Minibinder design against 6-carboxy-5,6,7,8-tetrahydropterin synthase

The target is 6-carboxy-5,6,7,8-tetrahydropterin synthase from a Planctomycetota bacterium.

Target sequence: MHLLTRRFSFSSSHRLQSIAMDANGNTCAYGLCENIHGHNYRLEVTVSGAVDPATGFFCNVMDLSAIVRETVVDPCDHRYLNDLPMFQGVVTTMENLASRIWQVIEEPLSARGMRLVEVLVGETDEHWVRLRRPPAADGL

Starting binder sequence: GEEERQRRLFQYLERRAARLGYKLFYVESPKRPDFYMLVRDRNTFGVFKSLREVEDYLEELEEERR

Predicted structure:
């Protein structure tokens, strides 16, 4: 079993807004982040899988990159995240962006023999969230 | 070891959560303690400090579905 990580970036605007709260609740919870603002997002995707004994390759890097670019990077780049279908009803925190991205890419990656292990979403080098699950290292 | 036991507990709770429609994550970030997150649909539904807390929450959800 091997791990492969690929890094992507996209530049987007967003605001933190929850329909579960009124205006005072939103202002109290989110402060300045309730205003529309932008980030140069960092996205890292880590997958695991078996090595093909005939070729020695774990996975096709091009397939991983193509899936993530088509389903996440291209739709998000230079866009207002709150209006995108994939984030409809989502409070666009880094945690929720990461979990929603996970949901979007997991099945396409699995169809290509890649098990999703980590998604990292970062707004800066010092502010990021990494969602993980254990790799299938022990064969169970 | 202890790391392997935690991994197996995670996987057990992950399967249990999946039966209820949730996905379980371990979450890291630079400026706060690590935590666990249960997610259903498009939003986070619970944040937990330990797998014990995740298990307790799943038990409550299972009882509510009766």
């Amino acid at each position: 079993m091997h791990l492969l990580t690929r890094r992507f970036s996209f530049s987007s605007s967003h605001r933190l807004q929850s329909i579960a709260m009124d205006a005072n609740g939103n202002t109290c919870a989110y402060g300045l982040c309730e205003n529309i603002h932008g980030h140069n997002y960092r996205l890292e995707v880590t997958v695991s899988g078996a090595v093909d004994p005939a070729t020695g390759f774990f996975c096709n890097v091009m397939d991983l990159s193509a899936i993530v670019r088509e389903t996440v990077v291209d739709p998000c780049d230079h866009r207002y995240l709150n209006d995108l279908p994939m984030f409809q009803g989502v409070v666009t925190t880094m945690e929720n962006l990461a979990s929603r991205i996970w949901q979007v890419i997991e099945e396409p990656l699995s169809a290509r023999g890649m098990r999703l292990v980590e998604v990292l979403v970062g707004e800066t080098d010092e502010h990021w969230v990494r969602l993980r699950r254990p790799p299938a290292a022990d064969g169970l | 070891g202890e790391e392997e036991r935690q991994r197996r507990l995670f996987q057990y709770l992950e399967r249990r959560a999946a039966r209820l429609g949730y996905k379980l994550f371990y979450v890291e970030s630079p400026k706060r303690p690590d935590f666990y997150m249960l997610v259903r649909d498009r939003n986070t539904f619970g944040v937990f400090k330990s797998l014990r807390e995740v298990e307790d929450y799943l038990e409550e959800l299972e009882e509510e579905r009766r």

The structures and binding effects described here may be plausible, but all are computed predictions rather than measurements.

Trial 1. Under R7I, predicted binding improves over the starting design. In the binder's first helix, Arg7 rests against the target's Pro134, and isoleucine keeps that contact. The contacts alone do not explain the gain, though a long, positively charged side chain may be a poor fit here. This variant becomes the current lead.

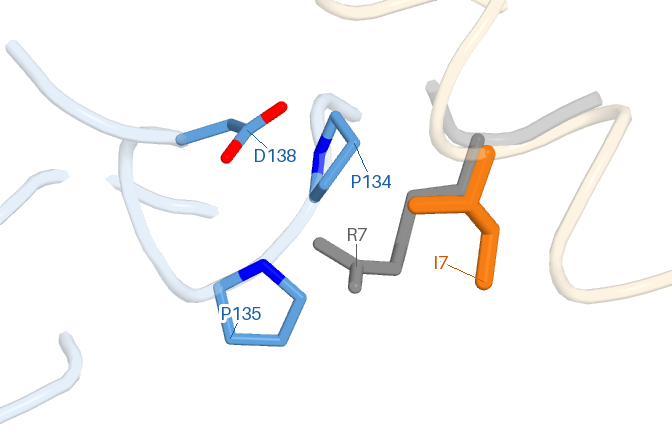
R7I near target Pro134, Pro135 and Asp138, with the old side chain in gray, the new one in orange and target residues in blue. The close-ups each come from a single predicted structure, whose polar contacts are dashed; some don't hold up in repeat predictions, and the text doesn't count them.

Trial 2. After F10I+P30V, the binder shows a large loss in predicted affinity relative to the current lead. Phe10 in the first helix lies against target Arg133 and Pro134, whereas isoleucine reaches only the proline. Binder Ile7 and Gln11 also lose Pro134, and Glu14 loses its salt bridge to Arg133. In a binder loop, Val30 adds a backbone hydrogen bond to target Trp128. Loosening of the helix may outweigh that bond, but neither mutation is tested alone. Both are dropped.

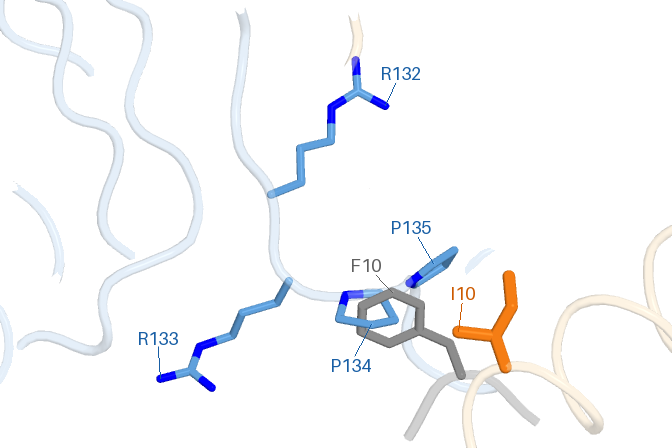
F10I beside target Arg132, Arg133, Pro134 and Pro135.

Trial 3. The S29N+R42E mutations severely compromise modelled affinity. Both sit in binder loops, and Asn29 touches target Val129 as serine does. Binder Arg42 hydrogen-bonds to the target backbone at Pro85, Met86 and Gln88 and lies against Val90 and Arg100, while glutamate retains only Val90. Its charge might seem suited to Arg100, but a carboxylate cannot donate hydrogen bonds to backbone carbonyls, which probably matters more. The current lead stands.

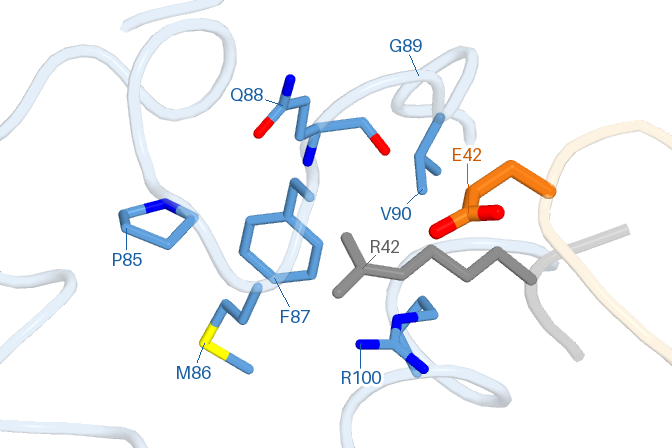
R42E with the target loop from Pro85 to Val90 and target Arg100.

Trial 4. According to the prediction, the Q11L variant binds better than the current lead. Gln11 in the first helix touches target Pro134 and hydrogen-bonds to the backbone of Ala136. Leucine gives up the bond and nestles against Pro134 and Ala137, while binder Ile7 picks up target Leu140. This largely nonpolar stretch appears to favor a hydrophobic partner at position 11. Q11L is carried forward.

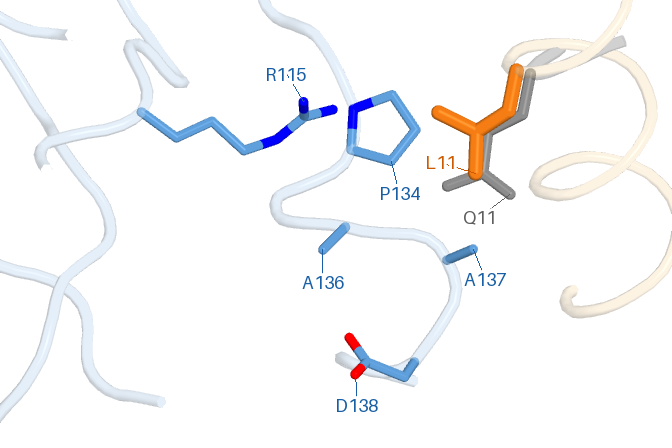
Q11L near target Pro134, Ala136 and Ala137.

Trial 5. With N43F, the computed interaction with the target suffers. Asn43, in the binder's third strand, hydrogen-bonds to target Asn96 and to the backbone of Gly89 and Val91. Phenylalanine has no polar group to replace the amide and only grazes Gly89, so the missing bonds are the likely cause. Asn43 stays.

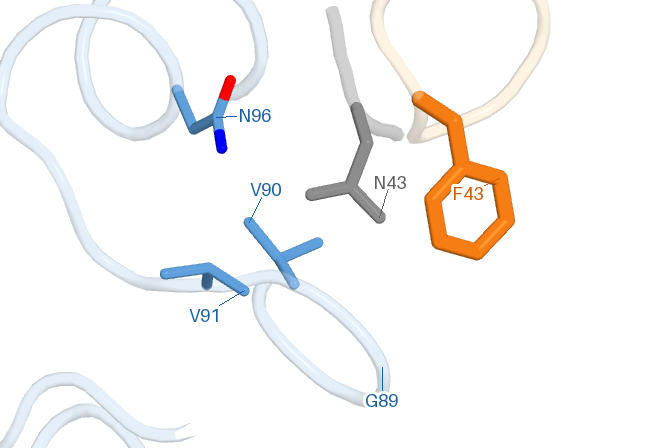
N43F with target Gly89, Val90, Val91 and Asn96.

Trial 6. Under R42K+T44I, predicted binding is impaired. Binder Lys42 keeps the positive charge and the bonds to the target backbone at Pro85 and Gln88, but misses Met86. In the third strand, Thr44 bonds to target Asn96 through both backbone and side chain, whereas isoleucine merely brushes Glu95 and Asn96. Either loss of hydrogen bonding could be responsible, and neither mutation is kept.

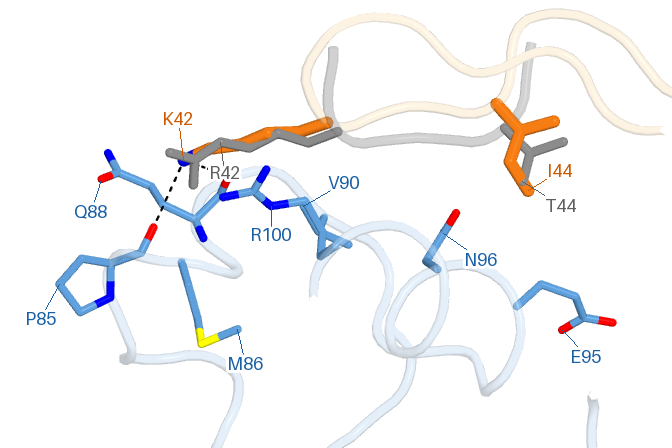
R42K+T44I with target Pro85, Met86, Gln88, Glu95 and Asn96.

Trial 7. After V39N+R42W, expected affinity falls far below that of the current lead. In the binder's second strand, Asn39 replaces valine's packing against target Ser99 with a hydrogen bond. Trp42 lies against target Val90, Arg100 and Gln103 but makes none of arginine's bonds to the loop backbone, and binder Asp41 loses its backbone bond to Gln103. Aromatic bulk seems a poor substitute for these bonds, although Asn39 may contribute. The pair is discarded.

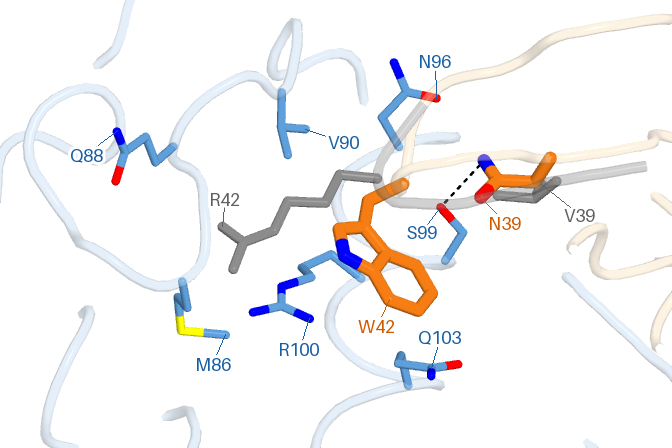
V39N+R42W with target Val90, Ser99, Arg100 and Gln103.

Trial 8. The E4N mutation leaves predicted affinity about the same. Glu4, early in the first helix, touches the target's terminal Leu140, while asparagine has no lasting contact. That peripheral contact apparently contributes little. The current lead keeps Glu4.

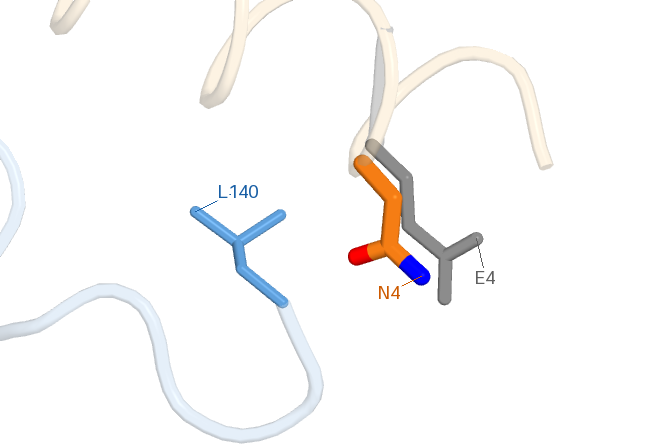
E4N near target Leu140.

Trial 9. The K31R variant is predicted to bind much like the current lead. This binder loop position only skims the target, at His127 with lysine and at Glu126 with arginine. The charge is conserved and no firm contact is made or broken, which fits the result. The mutation is not adopted.

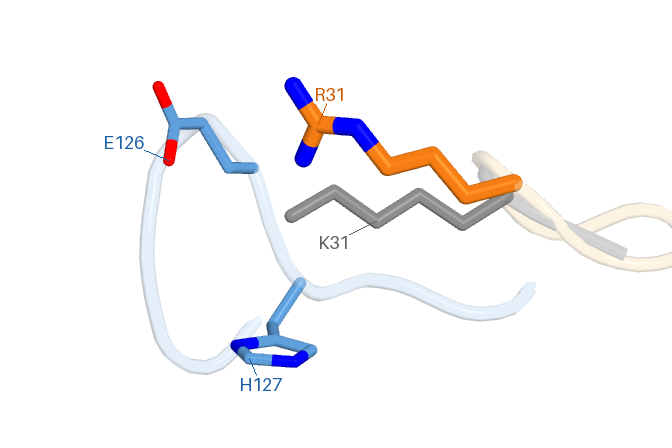
K31R near target Glu126 and His127.

Trial 10. With R42W+N43M, the modelled interaction suffers badly. Binder Trp42 still meets target Val90 and Arg100, but the bonds to the backbone of Pro85, Met86 and Gln88 disappear. Binder Met43 finds no stable partner, forfeiting asparagine's bonds to target Gly89, Val91 and Asn96. Neither side chain now hydrogen-bonds to the target loop, which plausibly explains the size of the loss. The current lead is unchanged.

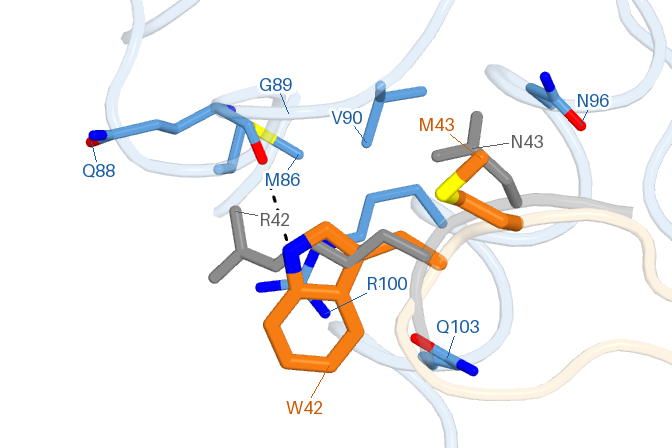
R42W+N43M with target Met86, Gln88, Gly89, Val90, Asn96 and Arg100.

Trial 11. Under K23W, computed binding is improved. Lys23, in the binder's first strand, forms a salt bridge with Glu106 on a target helix. Tryptophan hydrogen-bonds to that glutamate and also lies against target Gln103, so its broad ring may help by covering more of the helix. Elsewhere, binder Glu14 gains a salt bridge to target Arg115. K23W joins the current lead.

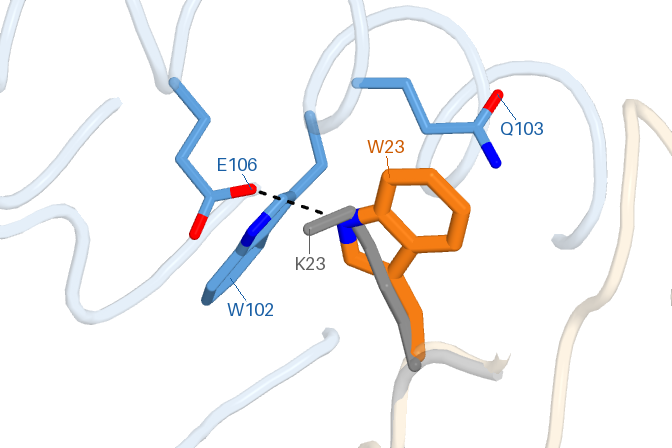
K23W beside target Trp102, Gln103 and Glu106.

Trial 12. After E14W, the binder shows a steep drop in predicted affinity. From the first helix, Glu14 forms salt bridges with target Arg115 and Arg133, whereas tryptophan makes only glancing contact with Arg133. Binder Trp23 also exchanges its hydrogen bond to target Glu106 for packing against Trp102 and Glu106. The basic patch appears to need a negative charge more than a large ring, and Glu14 stays.

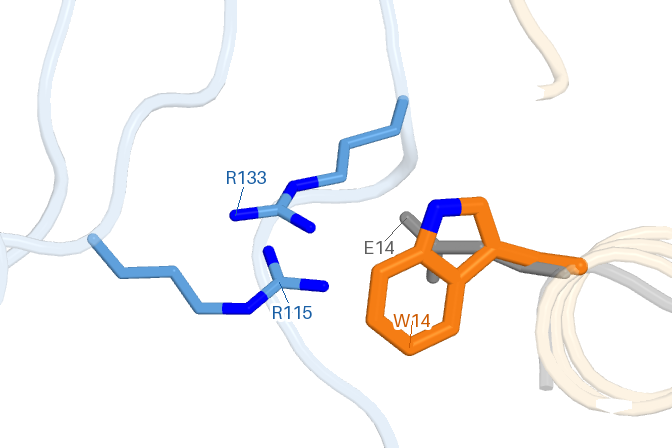
E14W with target Arg115 and Arg133.

Trial 13. The R8K mutation spares modelled affinity without raising it. Arg8 in the first helix only just reaches target Leu140, and lysine makes no persistent contact. As with binder position 4, little seems to depend on touching the end of the target chain. Arg8 is retained.

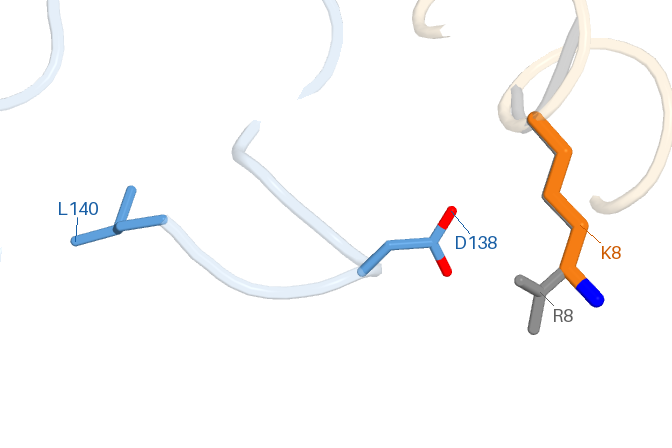
R8K near target Asp138 and Leu140.

Trial 14. According to the prediction, the M37F variant binds worse than the current lead. Met37, in the second strand, fits against target Glu95 and Leu131, but phenylalanine keeps only Glu95. Binder Val39 also loses target Ser99, and binder Asn43 loses its bonds to the backbone of Gly89 and Val91. A rigid ring may displace nearby contacts where flexible methionine can adapt. Met37 stays.

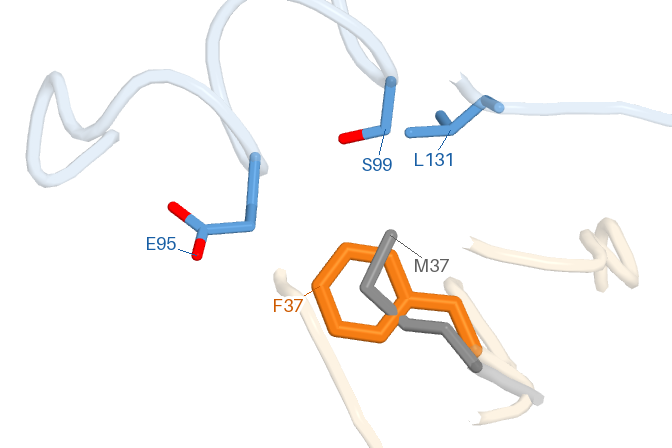
M37F with target Glu95, Ser99 and Leu131.

Trial 15. With S29K+L61A, the predicted interaction benefits. In the binder loop, Lys29 preserves serine's contact with target Val129 and forms a salt bridge with target Glu95, taking over from binder Arg32. Position 61, in the second helix, has no regular target contact before or after. Lys29 may be a better-placed partner for Glu95, but an indirect effect of Ala61 cannot be excluded. Both mutations are carried forward.

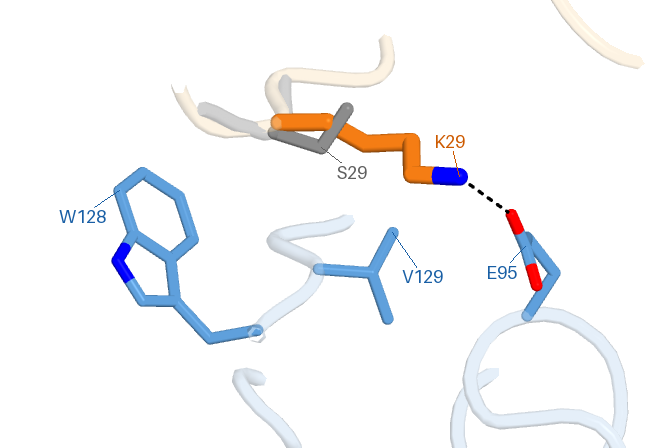
S29K with target Glu95, Trp128 and Val129.

Trial 16. Under I7N, predicted binding is preserved. Asparagine in the first helix still touches target Pro134 but lets go of Leu140. Since a polar residue serves about as well, the gain in trial 1 may owe more to removing arginine than to adding a hydrophobic group. The current lead keeps Ile7.

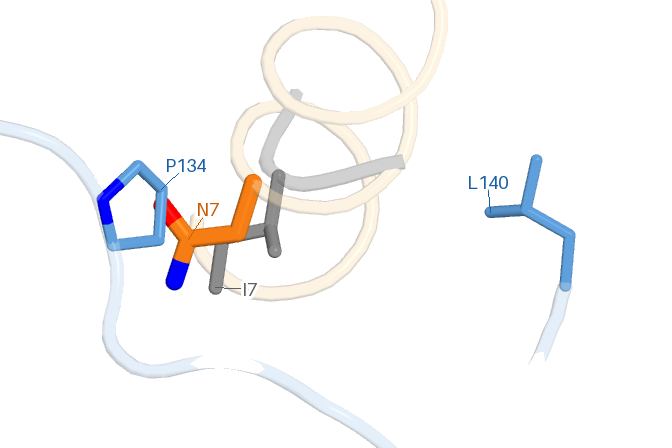
I7N near target Pro134 and Leu140.

Trial 17. After V39L+R42Y, computed affinity is far lower than that of the current lead. Binder Leu39 still meets target Ser99. Tyr42 touches target Val90 and hydrogen-bonds to Arg100, but lacks arginine's bonds to the loop backbone. Binder Met37 also loses target Leu131, and the backbones of Asp41 and Thr44 lose their bonds to target Gln103 and Asn96. Removing Arg42 is again a likely cause, though the larger Leu39 could also disturb its neighbors. Both mutations are dropped.

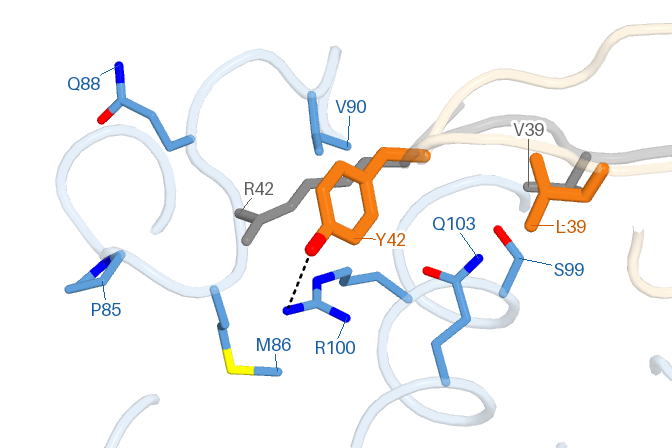
V39L+R42Y with target Pro85, Met86, Gln88, Val90, Ser99 and Arg100.

Trial 18. The I7A mutation has little effect on expected affinity. Like asparagine, alanine holds on to target Pro134 and loses Leu140. Even a methyl group seems sufficient at this helix position, supporting the idea that isoleucine's bulk is dispensable. The mutation is not carried forward.

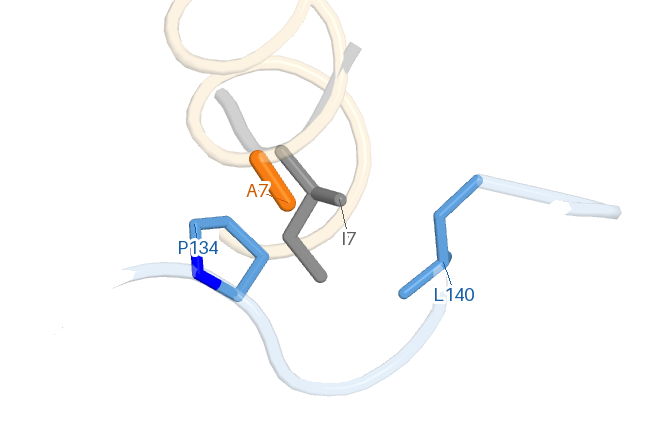
I7A near target Pro134 and Leu140.

Trial 19. The W23N+V39H variant is predicted to bind much worse than the current lead. Binder Trp23 rests against target Gln103, while the smaller asparagine scarcely reaches Gln103 or Glu106. Binder His39 keeps target Ser99 and adds a hydrogen bond to Gln103. Lost coverage of the target helix, crowding at position 39, or both could account for the drop. Neither mutation is kept.

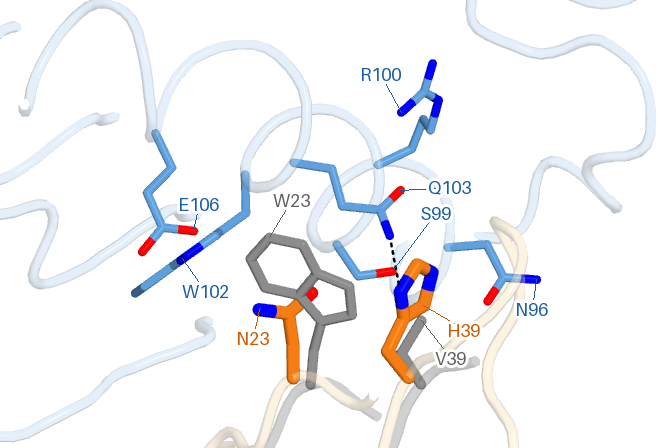
W23N+V39H with target Ser99, Trp102, Gln103 and Glu106.

The best design overall is the lead from trial 15. It carries R7I+Q11L+K23W+S29K+L61A, has a confidently modelled interface and is predicted to bind far better than the starting design.

Final binder sequence: GEEERQIRLFLYLERRAARLGYWLFYVEKPKRPDFYMLVRDRNTFGVFKSLREVEDYLEEAEEERR

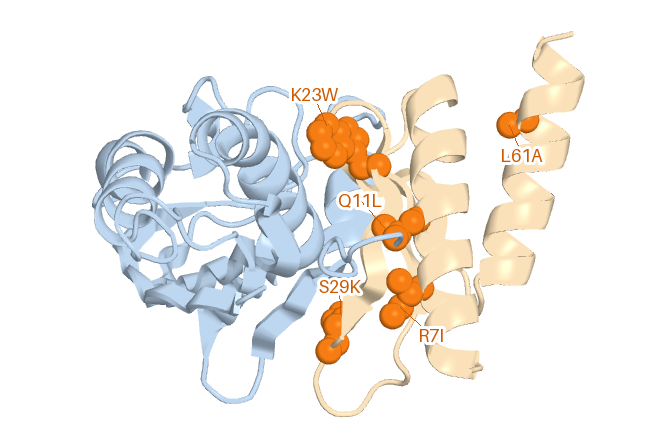
The final complex, with the target in pale blue, the binder in pale orange and the side chains that differ from the start as orange spheres.

The predictions favor a binder whose first strand pairs with the target's, through backbone bonds from binder Tyr26 and Glu28 to target Arg132 and Arg130. Binder Phe25 and Val27 cover target Leu131 alongside, although no trial varies these strand residues. Around this core, the binder does best with tryptophan at 23 against the target helix, flexible methionine at 37, nonpolar leucine at 11 and probably an aromatic ring at 10. The favored charges are glutamate at 14, facing target Arg133, and probably lysine at 29, facing target Glu95.

At the target's Pro85 to Val91 loop and Asn96, the predictions favor hydrogen bonding from binder Arg42, Asn43 and Thr44. Every variant lacking Arg42 fares worse despite that arginine's closeness to target Arg100, though each also carries another mutation. Val39 is likewise replaced only in pairs and remains the cautious choice. Binder positions 4, 8 and 31 tolerate the mutations tried, and position 7 accepts isoleucine, asparagine or alanine. The changes to avoid are trading the polar groups at 14 and 42 to 44 for hydrophobic bulk, placing phenylalanine at 37, and gaining a local hydrogen bond at the expense of the contacts around it.